# Designing a nanobody against an actinomycete phosphotransferase

The surface that this nanobody covers is part helix and part loop, with several tryptophans among its polar and acidic residues. It belongs to a phosphotransferase enzyme family protein from Actinomycetes.

Target sequence: MGEQAQPDRRRAGTQEQALPGGQVTSTVRVGDTVRRPVSRGFYGDPGFVRDLLLFLEQAGWAGAPRFLGSDQQGRQVLTFLDGHVAWDWTGGQPEAVSGDASLARAGELTKELHDLTAGTALAGESEVVCHNDLWPGNIVYRDLGQGLRPVAFIDWDLASPGERIHDVARLCWQYAGWWEGSDPAEVNRRSTVICDGYGLADRSGLVETVLWWQERCWRGIDRAAEAGDPAMAGLRASGAVEEIKAAYAWVERHREELH

Starting nanobody: EVQLVESGGGLVQPGGSLRLSCAASGFDIEYAYMYWVRQAPGKGLEWVSEIKPLTDTTKYPDSVKGRFTISRDNAKNTLYLQMNSLRPEDTAVYYCAKLPVMNFDPEYFYRGQGTLVTVSS

Folding the sequences together gives this model.
Amino acid sequence: MGEQAQPDRRRAGTQEQALPGGQVTSTVRVGDTVRRPVSRGFYGDPGFVRDLLLFLEQAGWAGAPRFLGSDQQGRQVLTFLDGHVAWDWTGGQPEAVSGDASLARAGELTKELHDLTAGTALAGESEVVCHNDLWPGNIVYRDLGQGLRPVAFIDWDLASPGERIHDVARLCWQYAGWWEGSDPAEVNRRSTVICDGYGLADRSGLVETVLWWQERCWRGIDRAAEAGDPAMAGLRASGAVEEIKAAYAWVERHREELH
Amino acid sequence: EVQLVESGGGLVQPGGSLRLSCAASGFDIEYAYMYWVRQAPGKGLEWVSEIKPLTDTTKYPDSVKGRFTISRDNAKNTLYLQMNSLRPEDTAVYYCAKLPVMNFDPEYFYRGQGTLVTVSS
């Protein structure tokens, strides 16, 4: 193998670009790649993520970045997936990002991931491998002739074995708007579009799984911040825990209207 | 509870300058995406500046680039907008805004009551 040591790249602070996205890890762009810091035991399993991304590449699935190796700092090197990222407020959000076709396609894309991983060693004793952080900011959109549509997921560092309903509920929470200020009838309609896109037959656990995610998220932020994780301390300082608790309270108030 | 209180608006002549302030409580502004948005009479909301968490990275639309500057004082938990070379089309109610961290909705954000800026002779 004609492998080179990675050059000192770094023309360094001029070539690394911070990416918009989650506050769980810092990622930066270097040319056609991204660099993801490896968590040192606070969250995620970088070895599992590497193995998952290699598996998805071997399966020919276009819905994830490719794992390219590690850099001199020990960061994971992944392909950069070019496209529109939904969380960028400054350019306005195209209506297609929030439209039913994109909701359905996000569900379909999640089903593709789950079906590829079902019954594999990566899923272990669980139904599938879950992304565990599905929301519009971790979706790449492209216009392939019918308007912007989800084509891939990014930010896989929380991926782990899990149940099909875990990812579906996470996506419903964040993409169908299970939070204060939402109309429960519209939340139900948008959640149905996502679930239909996925092909989820049994939806009876959806409300309880959304509540489970919300509590797991705020308790996880509190616990990691108290243990000294600077990213989680920052996330707590930004108001994230109180936002999640408000969403939880909203879901509880509307439990009889939600399914 | 997130609260945002804008101040510093008023009447100013074209070509003049004005500095807006936003006192934030319930979170640390250093860790949030913070914005100034404005609403001219009869118009929708228009984004006019962004400052990213933890860094001094800022972003502006072409309509105000070079004239407006967003900044923050983390010790006072206060956001600022310095507006120079003001034009009559800058007349609007200006709002300080915080983007939610855990909830995505293009129309869901925290903002205050706003402060009116009028640019006229």

All structures here are computed, and calculation rather than experiment decides whether a mutation strengthens, weakens or maintains binding. Residues are numbered sequentially along each chain, not by an antibody scheme. Each candidate is made from, and compared with, the best design so far, called the incumbent.

## M102->I

What follows when methionine in the binder's CDR3 becomes a branched isoleucine?

Prediction: Predicted affinity is about the same, and the incumbent stays. Isoleucine keeps the packing against target A240 and I244 and trades target L235 for W173. The backbone hydrogen bonds to target Q174 and E243 persist, so either hydrophobic side chain seems to serve.

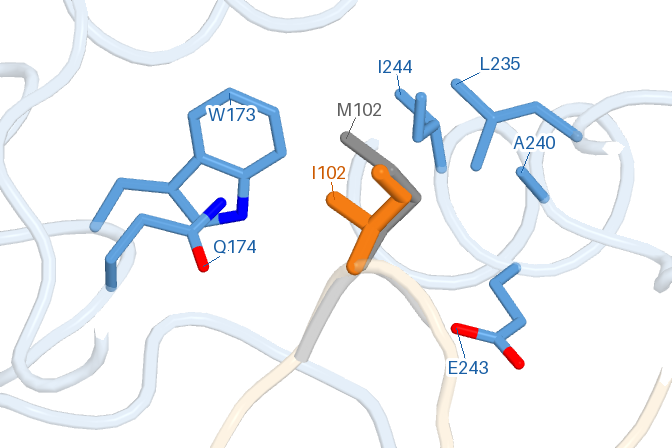
M102->I near target W173, L235, A240 and I244, with the old side chain gray, the new one orange and target residues blue. Only one of the repeated predictions is pictured each time, with dashes for its possible hydrogen bonds; a bond that most other predictions lack is treated as absent in the text.

## N103->T and F109->I

How does CDR3 fare with threonine at 103 and isoleucine at 109?

Prediction: This candidate is predicted to bind better and becomes the incumbent. Binder 103 still rests on target W179, and binder 109 on target W89. Nearby, binder F104 gains packing and the backbone of binder P106 bonds to target W89, although binder M102 loses its bond to target Q174. Neither mutation can be credited from this comparison alone.

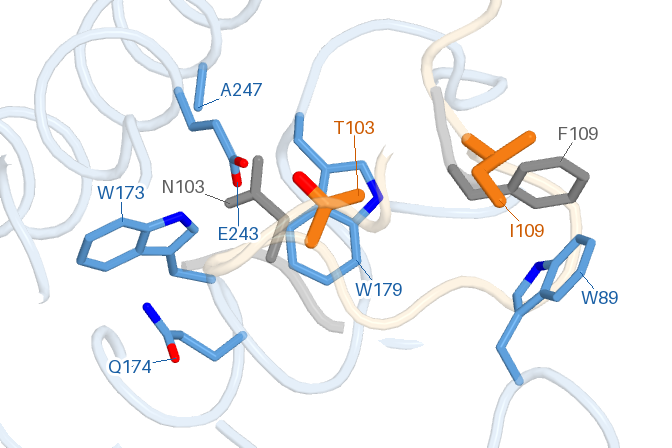
N103->T and F109->I, with target residues including W89 and W179.

## K52->Q and L99->K

What happens when CDR2 loses a lysine and CDR3 gains one?

Prediction: The pair is predicted to bind more tightly, and both mutations carry forward. Binder K52 has no steady partner, whereas glutamine hydrogen-bonds to target Q23. Binder K99 lies against target W87 and W89, as leucine does, and adds a bond to the W87 backbone. Binder Y33 also gains hydrogen bonds. The added polar contacts plausibly help, but the mutations' shares are unknown.

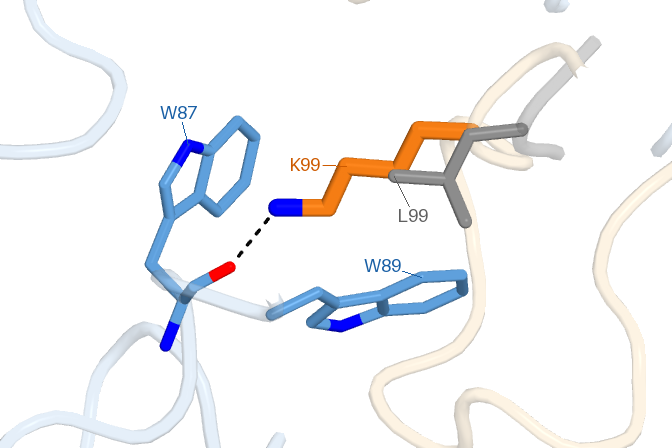
L99->K beside target W87 and W89.

## P53->S

How does serine compare with proline in CDR2?

Prediction: By the model, this candidate is less likely to bind, so proline stays. Proline only grazes target Q23, and serine makes no lasting contact. So small a difference explains little; the rigid ring may help hold the loop's shape.

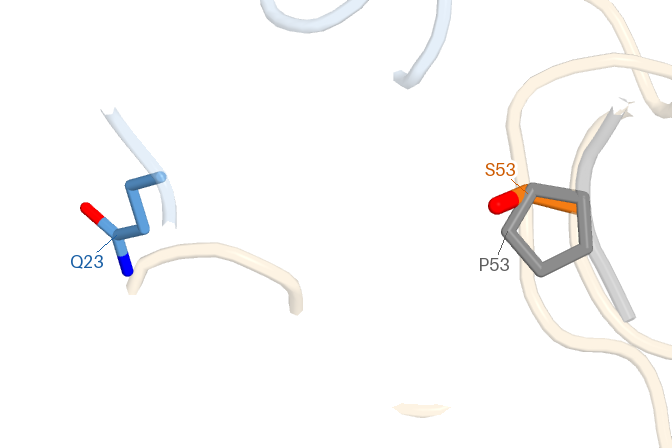
P53->S beside target Q23.

## F104->P

What does proline do in place of this CDR3 phenylalanine?

Prediction: Predicted affinity is lower, and the incumbent stands. Phenylalanine contacts target V97, P136 and Y175, with a backbone hydrogen bond to target W89. Proline meets target W135, P136, Q174 and W179 but lacks that bond. Losing the aromatic ring and constraining the backbone may both matter.

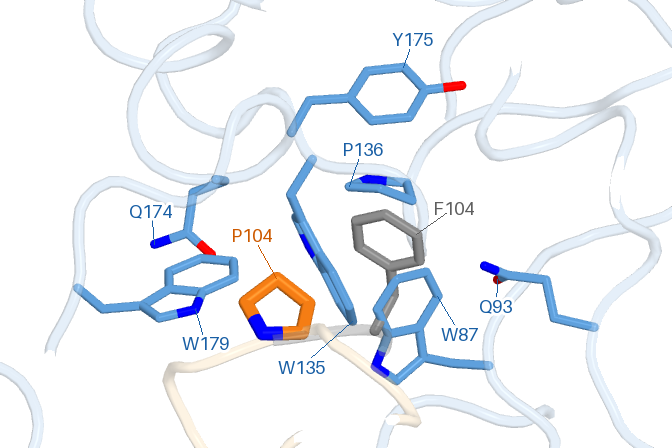
F104->P among target W135, P136, Q174, Y175 and W179.

## I109->F

What comes of returning binder position 109 to phenylalanine?

Prediction: The reversion is superior by the score and becomes the incumbent. Both side chains contact target W89, but an aromatic ring may suit the broad indole better. Binder W47 gains packing against target W89 and G91, and binder K59 bonds to the W89 backbone. This suggests that the earlier paired gain comes from N103->T.

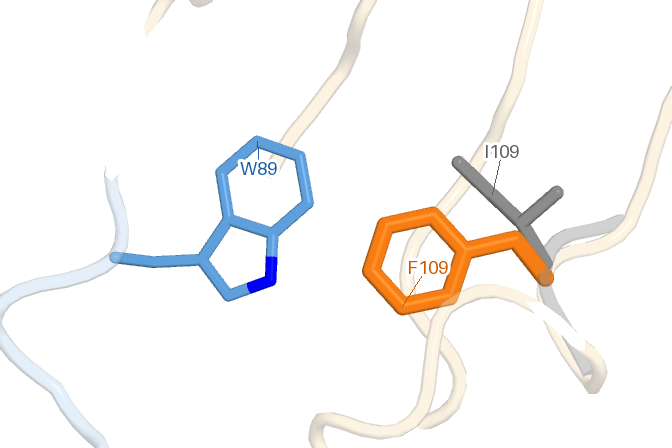
I109->F beside target W89.

## Y31->G and F104->W

What results from removing an aromatic side chain in CDR1 while enlarging one in CDR3?

Prediction: The candidate is predicted to bind far worse, and neither mutation is kept. Binder Y31 lies against target G234, A237 and S238, a patch that glycine hardly reaches. Tryptophan at 104 extends to target V97, S98 and Y175 and bonds to the backbone of target Q174, but the backbone bond to target W89 disappears. Either change could be responsible.

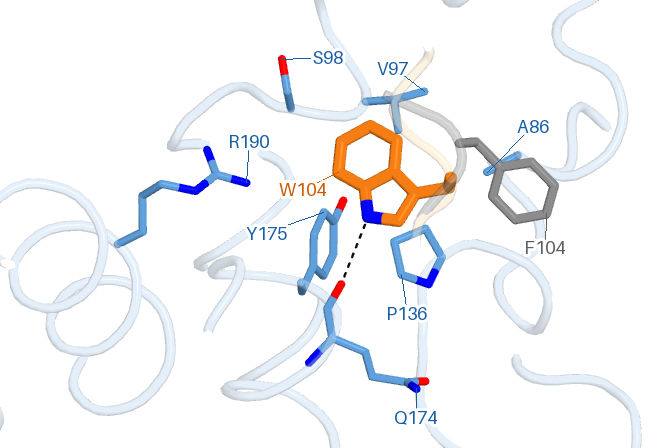
F104->W among target A86, V97, S98, P136, Q174 and Y175.

## F27->N

How does a small amide compare with phenylalanine in CDR1?

Prediction: Predicted affinity is much lower, so phenylalanine remains. Its ring sits against target S238, while asparagine only brushes target A237, S238 and G239. Binder K59 and M102 also lose hydrogen bonds, so the ring may support both CDR1 and the wider binding pose.

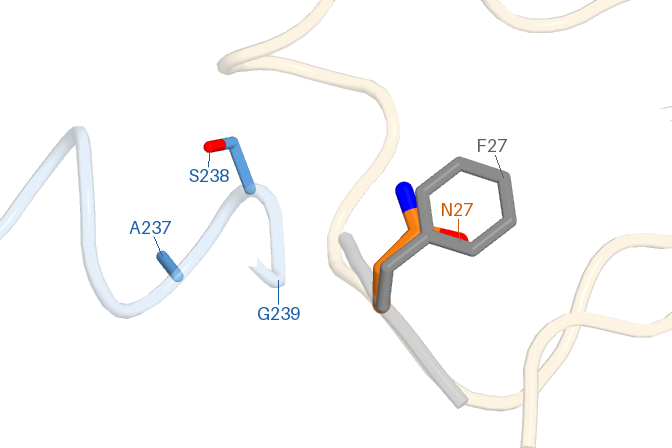
F27->N beside target A237, S238 and G239.

## F104->Q

What happens with a flexible, polar glutamine at binder position 104?

Prediction: This candidate is predicted to bind more weakly and is set aside. In the current incumbent, phenylalanine nestles among target A86, W87, Q93, W135, P136 and G137. Glutamine retains A86, W87 and W135 and bonds to the W87 backbone, but loses the rest, along with the backbone bond to target W89. The new bond apparently cannot replace the ring's broad packing.

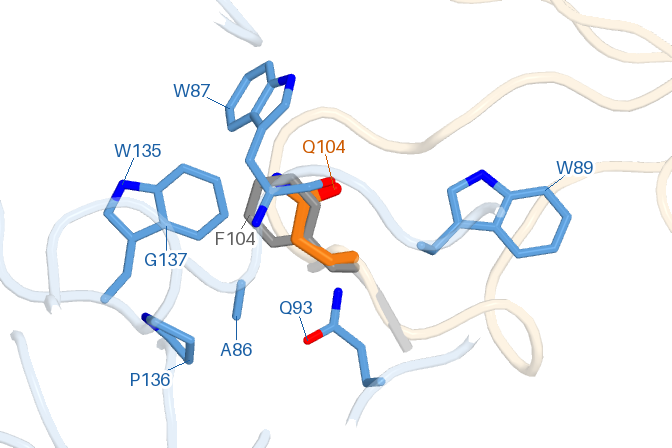
F104->Q among target A86, W87, Q93, W135 and P136.

## V101->E

What is the effect of a negative charge in place of this CDR3 valine?

Prediction: The model finds binding far less likely, and valine stays. Valine contacts target A240 and E243, with a backbone hydrogen bond to E243. Glutamate preserves these and adds a bond to target S238. However, it brings an acid near target E243, and repulsion or the cost of shedding water probably outweighs that bond.

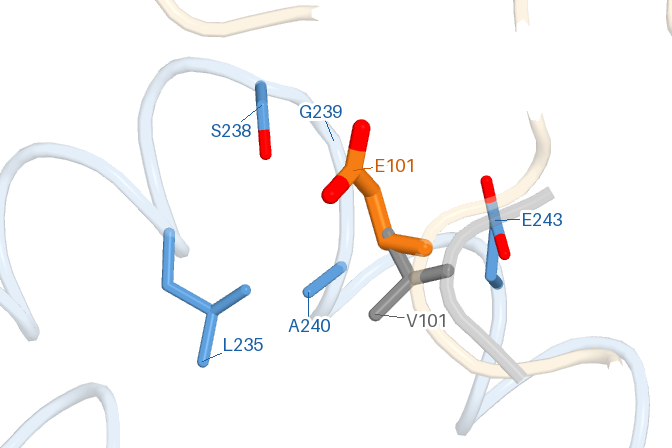
V101->E near target S238, A240 and E243.

## P53->L and P100->E

What follows when prolines in CDR2 and CDR3 are replaced together?

Prediction: The pair is far inferior by the score and is dropped. In the incumbent, binder P53 lightly touches target Q23, and binder P100 grazes target E243. The candidate cannot be placed reliably on the target, so its contacts offer no explanation. Looser loops or an acid near target E243 are possible causes.

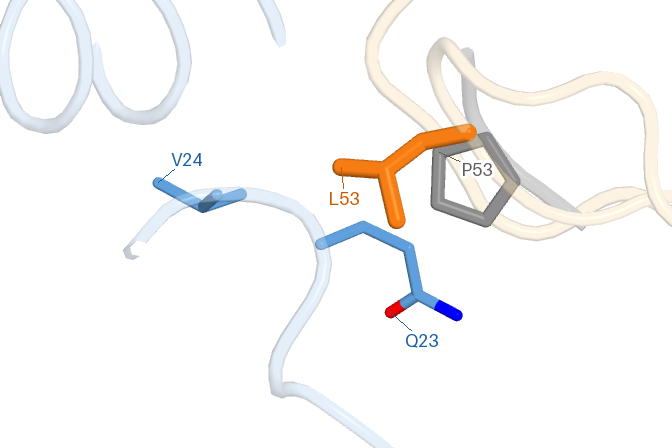
P53->L with target Q23 and V24.

## M102->I and F104->R

How does isoleucine at binder 102 fare alongside arginine at 104?

Prediction: The candidate is predicted to bind much more weakly, leaving the incumbent in place. Isoleucine keeps methionine's packing against target W173 and I244, but not W179 or A247. Arginine forms a salt bridge with target D133 and contacts target W135 and Q174, giving up most of phenylalanine's partners. Since M102->I alone is neutral in the starting design, arginine is the likelier cause, though it is not isolated here.

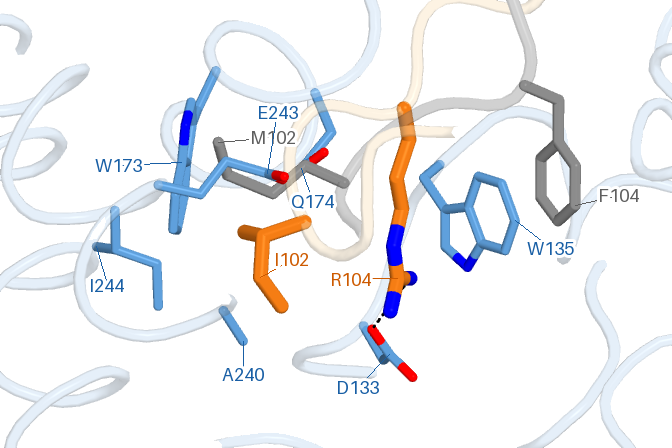
M102->I and F104->R near target D133, W135, W173 and I244, with the old binder laid onto the new pose.

## T103->N

What comes of returning binder position 103 to asparagine?

Prediction: Predicted affinity is far lower, so threonine is retained. Both residues rest on target W179, so their own contacts do not explain the gap. With asparagine, however, neighbouring binder M102 loses its packing against target W179 and A247. Branched threonine may set the loop in a shape that seats the methionine.

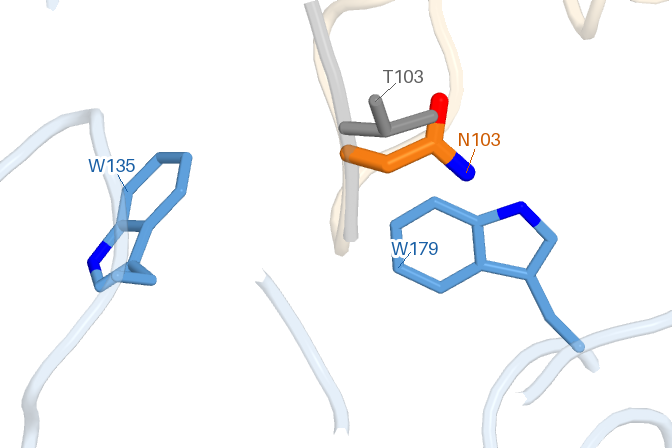
T103->N beside target W135 and W179.

## T103->Q and Y108->V

What happens with a longer side chain at binder 103 and a shorter one at 108?

Prediction: This candidate is predicted to bind far worse and is not adopted. Glutamine, like threonine, contacts target W179. Binder Y108 lies against target W179 and G181 and hydrogen-bonds to target S182, whereas valine has no stable partner. That loss is a plausible cause, but removing threonine may also contribute.

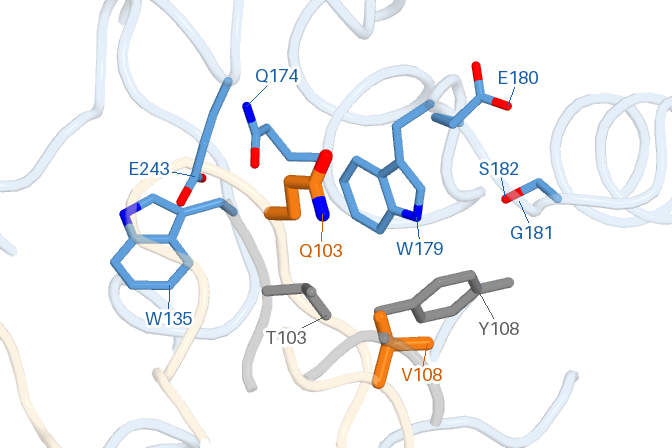
T103->Q and Y108->V near target W179, G181 and S182.

## The resulting design

The best design is the incumbent established by I109->F. It differs from the start by K52->Q, L99->K and N103->T, is predicted to bind far better, and has a confidently modelled interface.

Final sequence: EVQLVESGGGLVQPGGSLRLSCAASGFDIEYAYMYWVRQAPGKGLEWVSEIQPLTDTTKYPDSVKGRFTISRDNAKNTLYLQMNSLRPEDTAVYYCAKKPVMTFDPEYFYRGQGTLVTVSS

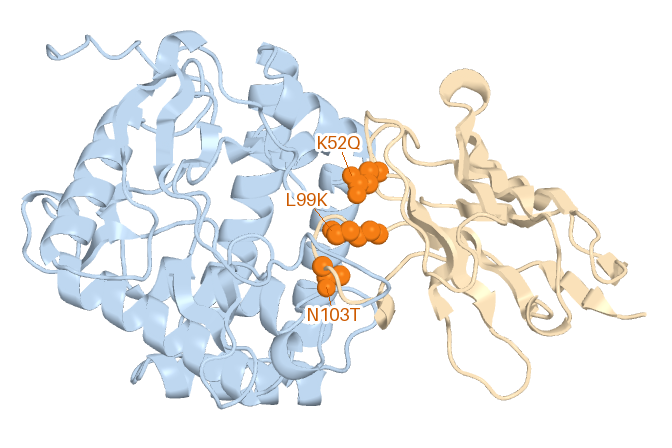
The whole final complex, with the target pale blue, the binder pale orange and side chains that differ from the start as orange spheres.

## What this target wants from a binder

The predictions favor aromatic and hydrophobic packing, led by CDR3. Binder F104 fits beside target W135 and P136 and outperforms proline and glutamine; tryptophan and arginine appear only in losing pairs. Binder 109 favors phenylalanine over isoleucine against target W89, and binder 103 favors threonine beside target W179. Binder 102 accepts methionine or, in the starting design, isoleucine.

Around this core, the predictions favor keeping binder F27 against target S238 and proline at binder 53. Binder Y31 and Y108 also look worth keeping, though the evidence comes from paired mutations. Binder Q52 and K99 are favored as a pair, with only Q52 showing a steady contact in the final model, its hydrogen bond to target Q23.

The predictions argue against an acid at binder 101 near target E243, against shrinking interface aromatics, and against trading broad packing for an isolated hydrogen bond or salt bridge.